Engineer: The target is the MntA family adenylyltransferase antitoxin of a Vibrio type VII toxin-antitoxin system.

Its sequence is: MKSEVLVQALNEVISSDSIVLSYLFGSFATGRNHHKSDIDIAFLPVSPMSDIQVWEFKQSLAQRLRCEVDLVNLMSCNTVLRMQIVNEGKRLVGNGFDFDKFEVETYRMYQDLQMSRAENIKAFKSRWESNADSKIER

The starting minibinder is: SLKAQRAKYARKALALVAQIDEMMAKGLTPESAKEFDRLVKELDEAPNKVMELVRKLYAERNQ

Structure prediction before any mutation:
Amino acid sequence: MKSEVLVQALNEVISSDSIVLSYLFGSFATGRNHHKSDIDIAFLPVSPMSDIQVWEFKQSLAQRLRCEVDLVNLMSCNTVLRMQIVNEGKRLVGNGFDFDKFEVETYRMYQDLQMSRAENIKAFKSRWESNADSKIER
Amino acid sequence: SLKAQRAKYARKALALVAQIDEMMAKGLTPESAKEFDRLVKELDEAPNKVMELVRKLYAERNQ
């Protein structure tokens, strides 16, 4: 599936004023797709979208592309998935400034997550060391 | 490229997190504790590399 086809479908299904940016990700972005592969599209809306609005967007895209479509709303997805999409995805609709801003923000969020994780890892290792000492007394 | 290098280090960091999480869920043996420490050290270094590359990419864009 060529990016131009995806961009055209996006522009036809939803107003350009409704989304800030979008990515292709998953098997279609890496070229490992097969004839039954879903198309994975991530998008950042200008304002929050209801689950019904996202479902209608998904159905309209699937009809136009004649392929199953999985949509990820970047406004609400978890940080790990958001990072994966920014890292491995292909840019579709959006301007360079908005993509760069979103990507910088995403990497900062991921870095903050890893700082918090480092504290949890230290706590885990300390508990393990205490339990290992207890086992010696059996 | 800088974008490719950023992707490489970001992917490495994500893989390290997944490995560390799996080890924490299973619990450690004395043998696996050594590998755990090594992976944690690698993880501590990876996010800084990613952010360094992000800063370089934006410096190139502004030229």
């Amino acid at each position: 599936m060529k990016s131009e086809v995806l961009v055209q479908a996006l522009n036809e299904v939803i107003s350009s004023d409704s989304i800030v940016l979008s990515y292709l990700f998953g098997s279609f972005a890496t070229g490992r797709n097969h004839h039954k592969s879903d198309i994975d599209i991530a998008f950042l809306p200008v304002s929050p979208m209801s689950d019904i609005q996202v479902w209608e967007f998904k159905q309209s895209l699937a009809q136009r592309l004649r392929c199953e479509v999985d949509l990820v709303n970047l406004m609400s997805c978890n940080t790990v998935l958001r990072m994966q999409i920014v890292n491995e995805g292909k840019r579709l609709v959006g301007n360079g400034f908005d993509f760069d801003k979103f990507e910088v923000e995403t990497y900062r969020m991921y870095q903050d997550l890893q700082m918090s994780r480092a504290e949890n890892i230290k706590a885990f290792k300390s508990r393990w060391e205490s339990n290992a000492d207890s086992k010696i007394e059996r | 490229s800088l974008k490719a290098q950023r992707a490489k280090y970001a992917r490495k960091a994500l893989a390290l997190v997944a490995q560390i999480d799996e080890m924490m869920a299973k619990g450690l043996t004395p043998e696996s504790a050594k590998e755990f420490d090594r992976l944690v050290k690698e993880l501590d270094e990876a996010p800084n590399k990613v952010m360094e590359l992000v800063r370089k990419l934006y410096a190139e864009r502004n030229q």

Analyst: Nothing here is measured, as all structures and effects on binding are a model's predictions.

Engineer: The first design makes the change R11Y in the binder's first helix, where the arginine forms a salt bridge with target E88. What happens?

Analyst: It ranks about the same, so the starting binder remains the parent sequence. Y11 hydrogen-bonds to target E88 and packs against target Q84. Binder A10 and L14 gain contacts, while binder R6 and D21 lose their salt bridges, so gains and losses may cancel.

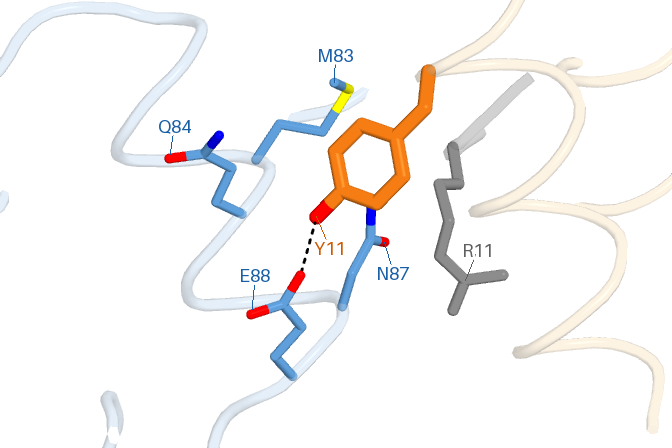
R11Y is shown with target M83, Q84, N87 and E88, with the old side chain gray, the new one orange and target residues blue. The close-ups each come from a single predicted structure, whose polar contacts are dashed; the description keeps to bonds found in a majority of the models.

Engineer: Further along that helix, I20 rests against target I121. How does I20H fare?

Analyst: Predicted affinity falls sharply, and the binder can no longer be placed reliably. Histidine is more polar than isoleucine and probably makes a poor partner for this hydrophobic spot.

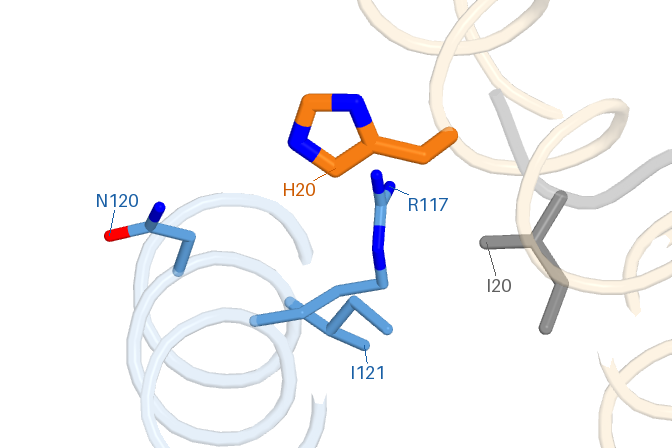
I20H is laid onto the earlier design's pose, beside target R117, N120 and I121.

Engineer: What about R6L with L28S? In the first helix, R6 forms a salt bridge with target E103 and both hydrogen-bonds to and lies against target Y107. In the loop, L28 contacts target F124 and W128, with a backbone hydrogen bond to W128.

Analyst: This design ranks far worse and has no dependable pose. One change removes a charged group and the other a hydrophobic side chain, so either or both could be responsible.

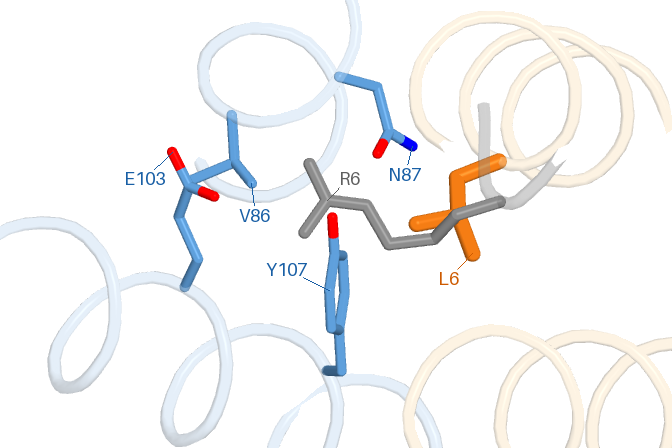
R6L is shown with target V86, N87, E103 and Y107.

Engineer: In the binder's second helix, F36 sits against target I121, F124 and K125. What does F36M do?

Analyst: It brings a large decrease in predicted affinity and leaves the binding arrangement uncertain. Methionine is still hydrophobic, which suggests that this patch needs the broad, rigid ring.

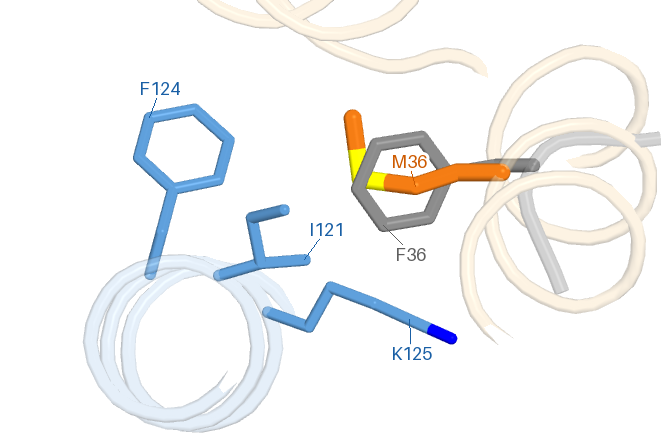
F36M appears beside target I121, F124 and K125.

Engineer: And L28M alone, at the loop position that meets target F124 and W128?

Analyst: The design ranks worse, with no pose firm enough to read contacts from. Leucine's branched shape may fit those aromatic rings better than a longer, more flexible chain does.

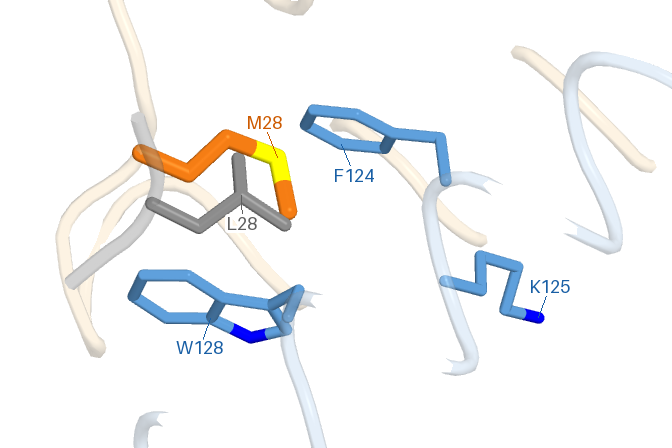
L28M is drawn with target F124, K125 and W128.

Engineer: D37, in the second helix, makes a salt bridge with target K125. How does D37S compare?

Analyst: Predicted affinity falls steeply, and the binder's placement becomes unreliable. Serine is short and uncharged, so losing the charge pair is the likely cause. The parent sequence is still the starting one.

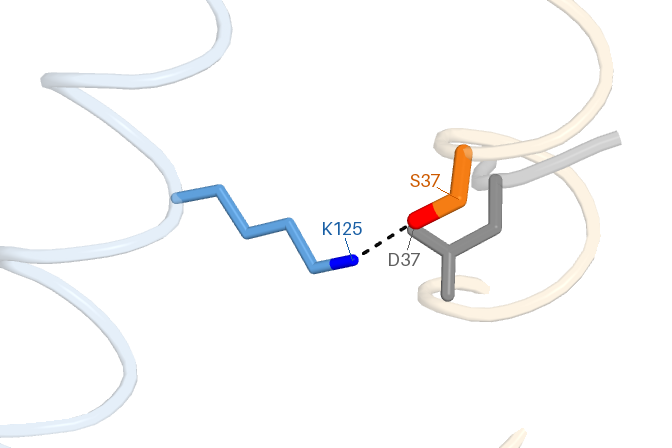
D37S is shown next to target K125.

Engineer: P47, also in the second helix, only grazes target Q111. What comes of P47E?

Analyst: It ranks better and becomes the parent sequence. E47 lies against target Q114, while binder R6 gains contact with target N87 and binder L14 trades target Y110 for V80. The salt bridges from binder R6 and D21 to target E103 and R117 disappear. Proline tends to disrupt helices, so replacing it may help the backbone as well as extend the side chain's reach.

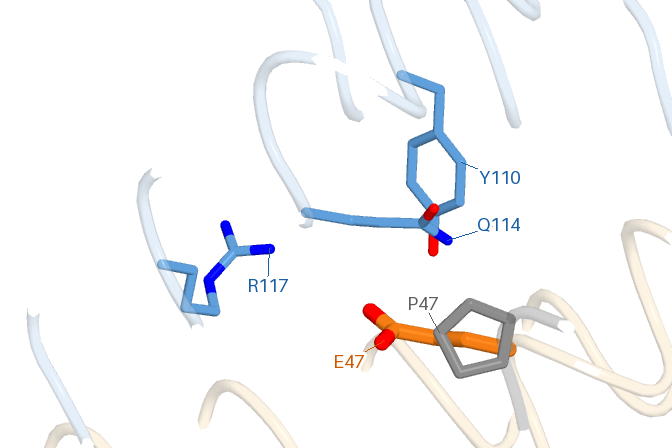
P47E is shown with target Y110, Q114 and R117, with the old binder laid onto the new pose.

Engineer: In the first helix, A10 has only marginal contact with target N87. What is the effect of A10F?

Analyst: Predicted affinity rises, and A10F joins P47E in the parent sequence. The ring packs against target M83, Q84 and Y110, probably filling space that alanine leaves empty. Binder R6 also gains a hydrogen bond to the backbone of target N87, although binder R11 and Y58 lose packing against target E88 and V104, respectively.

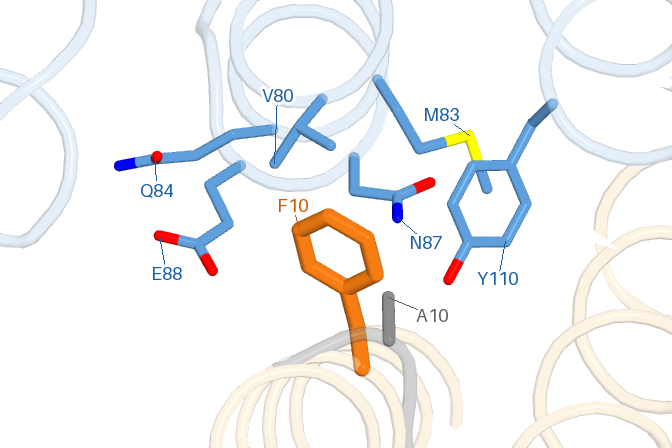
A10F appears among target V80, M83, Q84, N87, E88 and Y110.

Engineer: Suppose the loop takes L28V. The leucine still touches target F124 and W128 and has its backbone hydrogen bond to W128.

Analyst: That ranks worse than the parent sequence. V28 keeps target F124 but loses both interactions with target W128. Valine is one carbon smaller and seems too short to span both rings.

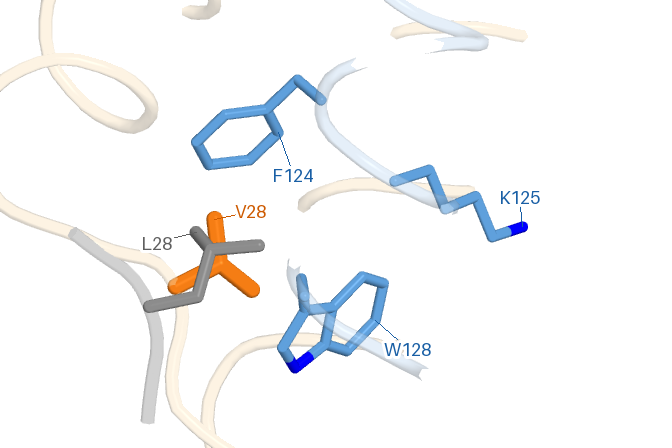
L28V is shown beside target F124, K125 and W128.

Engineer: How about R6K with D37Y? Binder R6 now hydrogen-bonds to target N87, including its backbone, and to target Y107, while binder D37 pairs with target K125.

Analyst: Predicted affinity decreases greatly, and the pose shifts. K6 still contacts and hydrogen-bonds to target N87, but loses the bonds to its backbone and to Y107. Y37 leans on target K125 and hydrogen-bonds to target E129 in place of the salt bridge. Binder L28 also loses its hydrogen bond to target W128, and binder F36 its contact with target I121. Harm from the missing charge pair would agree with D37S, but the two changes cannot be separated here.

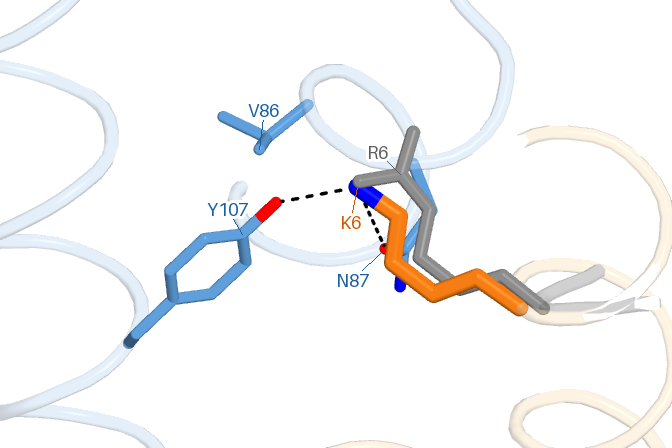
R6K is drawn with target V86, N87 and Y107.

Engineer: Another design combines A7L and L28F. A7, in the first helix, touches target E88, and L28 has its usual hold on target F124 and W128. How does it rank?

Analyst: Far worse. L7 still meets target E88 and F28 meets both aromatic residues, though the backbone hydrogen bond to target W128 is gone. Either larger side chain might crowd the interface, but the contacts do not fully explain so large a loss.

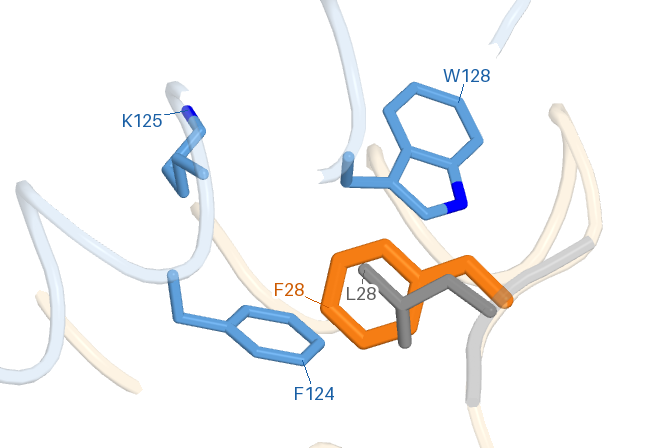
L28F appears with target F124, K125 and W128.

Engineer: What if R6I accompanies R11Y? That replaces the arginine hydrogen-bonded to target N87 and Y107, and the one paired with target E88.

Analyst: Predicted affinity increases, and both changes enter the parent sequence. I6 rests on target Y107, while Y11 packs against target Q84 and E88 and hydrogen-bonds to E88. Binder K3 gains a hydrogen bond to the backbone of target V86 and a salt bridge with target E103, though it also nears the like-charged target R91. The first helix may simply sit more snugly. R11Y alone makes little difference in the starting binder, but that lacks F10 and E47, so neither change can take sole credit.

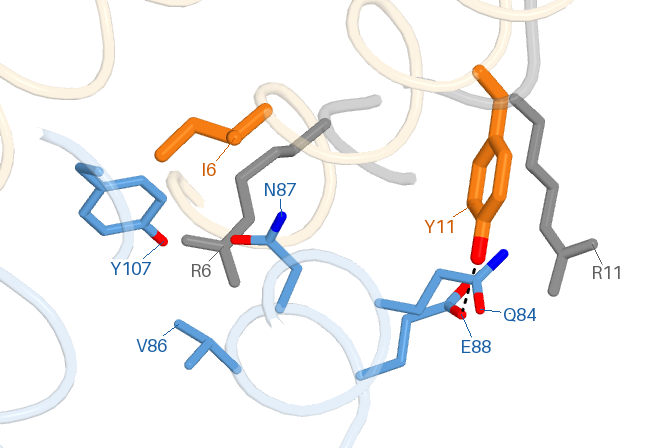
R6I and R11Y are shown with target Q84, V86, N87, E88 and Y107.

Engineer: A13, in the first helix, just brushes target Y110. Does A13G matter?

Analyst: The ranking is essentially unchanged, so the alanine stays. G13 has no consistent target contact, binder I6 loses target Y107, and binder E47 loses its hydrogen bond and packing with target Y110. The contacts do not explain why those losses cost so little.

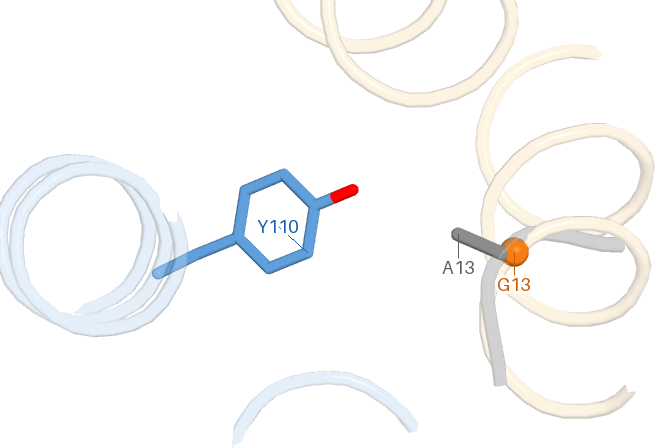
A13G is drawn beside target Y110.

Engineer: In the second helix, L43 scarcely reaches target I121 and Y58 lies against target V104. What do L43I and Y58F do together?

Analyst: Predicted affinity holds about level, and neither is kept. I43 makes no stable target contact, while F58 touches target V104 and Y107. The tyrosine's hydroxyl appears dispensable in this parent sequence, although the two changes could offset each other.

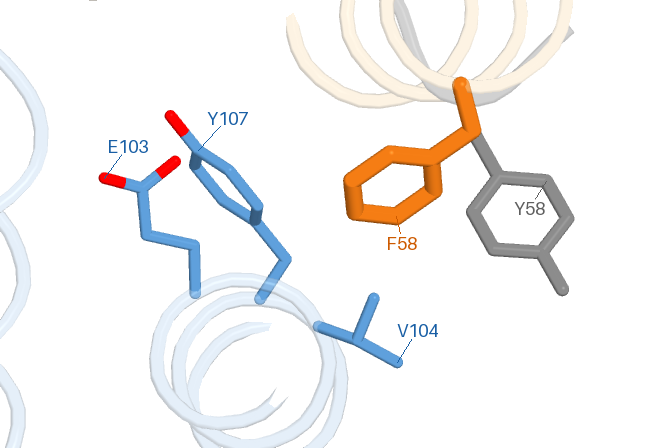
Y58F is shown with target E103, V104 and Y107.

Engineer: M51, on the same helix, currently contacts target Q111. What about M51F?

Analyst: It ranks roughly even with the parent sequence, which keeps its methionine. F51 reaches target Y110, Q111 and Q114. Two of those are polar glutamines, which may offer an aromatic ring little benefit despite the wider contact.

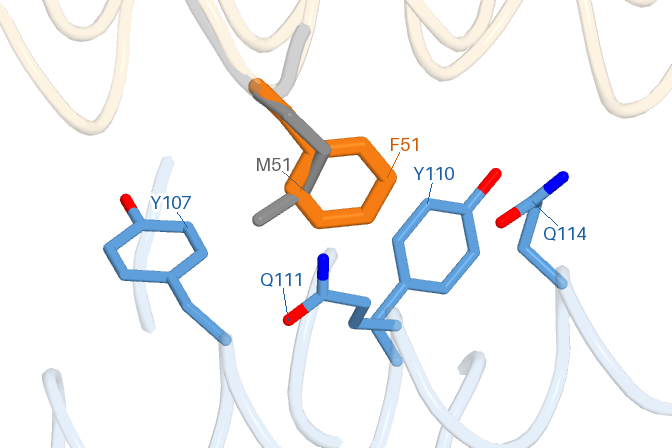
M51F appears beside target Y107, Y110, Q111 and Q114.

Engineer: Binder F10 nestles among target V80, M83, Q84 and Y110, and A33 in the second helix touches target W128. How does F10Y with A33S turn out?

Analyst: Predicted affinity falls a long way, and no trustworthy pose emerges. Each change adds a hydroxyl at a largely nonpolar contact, where burying it without a partner could be costly. Which one matters more is unresolved.

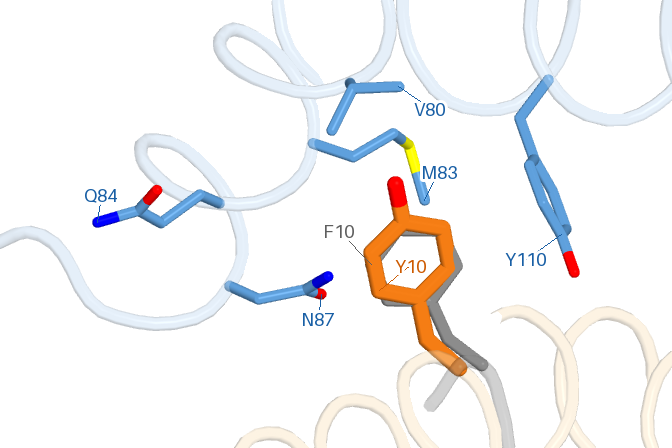
F10Y is drawn with target V80, M83, Q84, N87 and Y110.

Engineer: And K3G with R61Y, near the binder's two ends? K3 hydrogen-bonds to the backbone of target V86, touches target N87 and pairs with target E103. R61 forms salt bridges with target D100 and E103, and both residues lie near the positive target R91.

Analyst: The design ranks worse and is not carried forward. G3 has no lasting target contact, and Y61 only rests against target D100. The lost salt bridges probably outweigh any relief from repulsion by target R91, and glycine may also loosen the helix, but neither change is seen alone.

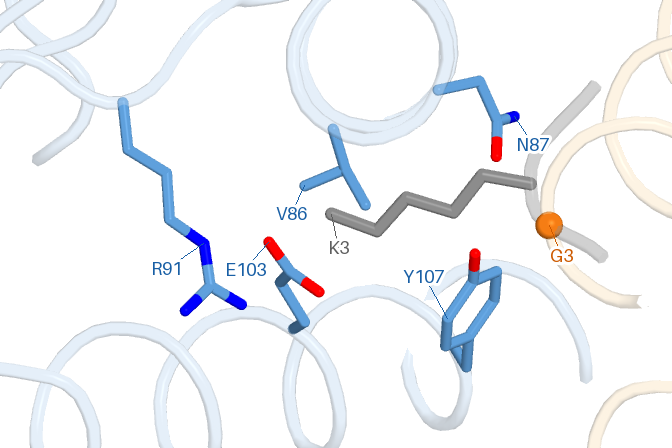
K3G is shown with target V86, N87, R91, E103 and Y107.

Engineer: Which design is best overall?

Analyst: The one carrying R6I, A10F, R11Y and P47E, which ranks far better than the start and has a confidently predicted interface.

Its sequence is: SLKAQIAKYFYKALALVAQIDEMMAKGLTPESAKEFDRLVKELDEAENKVMELVRKLYAERNQ

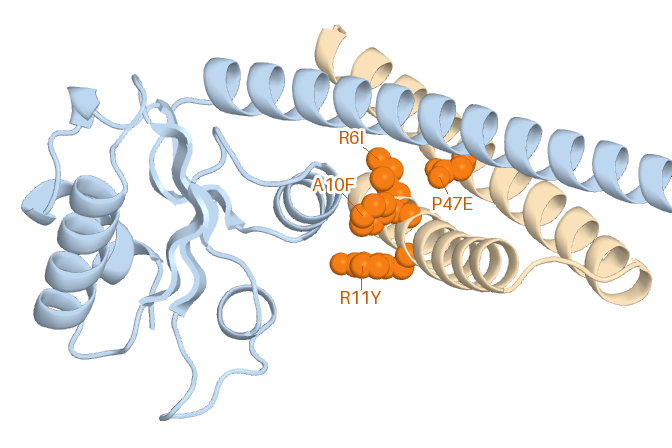
The whole final complex is shown with the target pale blue, the binder pale orange and the side chains that differ from the start as orange spheres.

Engineer: So what does this target want from a binder?

Analyst: On the binder's first helix, the predictions favor phenylalanine at 10, against target V80, M83, Q84 and Y110. They also favor isoleucine at 6 together with tyrosine at 11, the former facing target Y107 and the latter target Q84 and E88. On the second helix, glutamate is preferred to proline at 47, near target Y110 and Q114.

Around target I121, F124 and W128, they favor closely fitted hydrophobic side chains: isoleucine at binder position 20, leucine at 28 and phenylalanine at 36. Charge pairing also appears to matter, with aspartate at 37 for target K125 and, less certainly, positive residues at 3 and 61 for the acidic patch at target D100 and E103.

The changes to avoid, by these predictions, are histidine at 20, loss of the ring at 36 or the charge at 37, reshaping the leucine at 28, and adding hydroxyls at 10 and 33 together. Binder positions 13, 43, 51 and 58 tolerate the changes tried, but extra contacts there bring no clear rise in predicted affinity.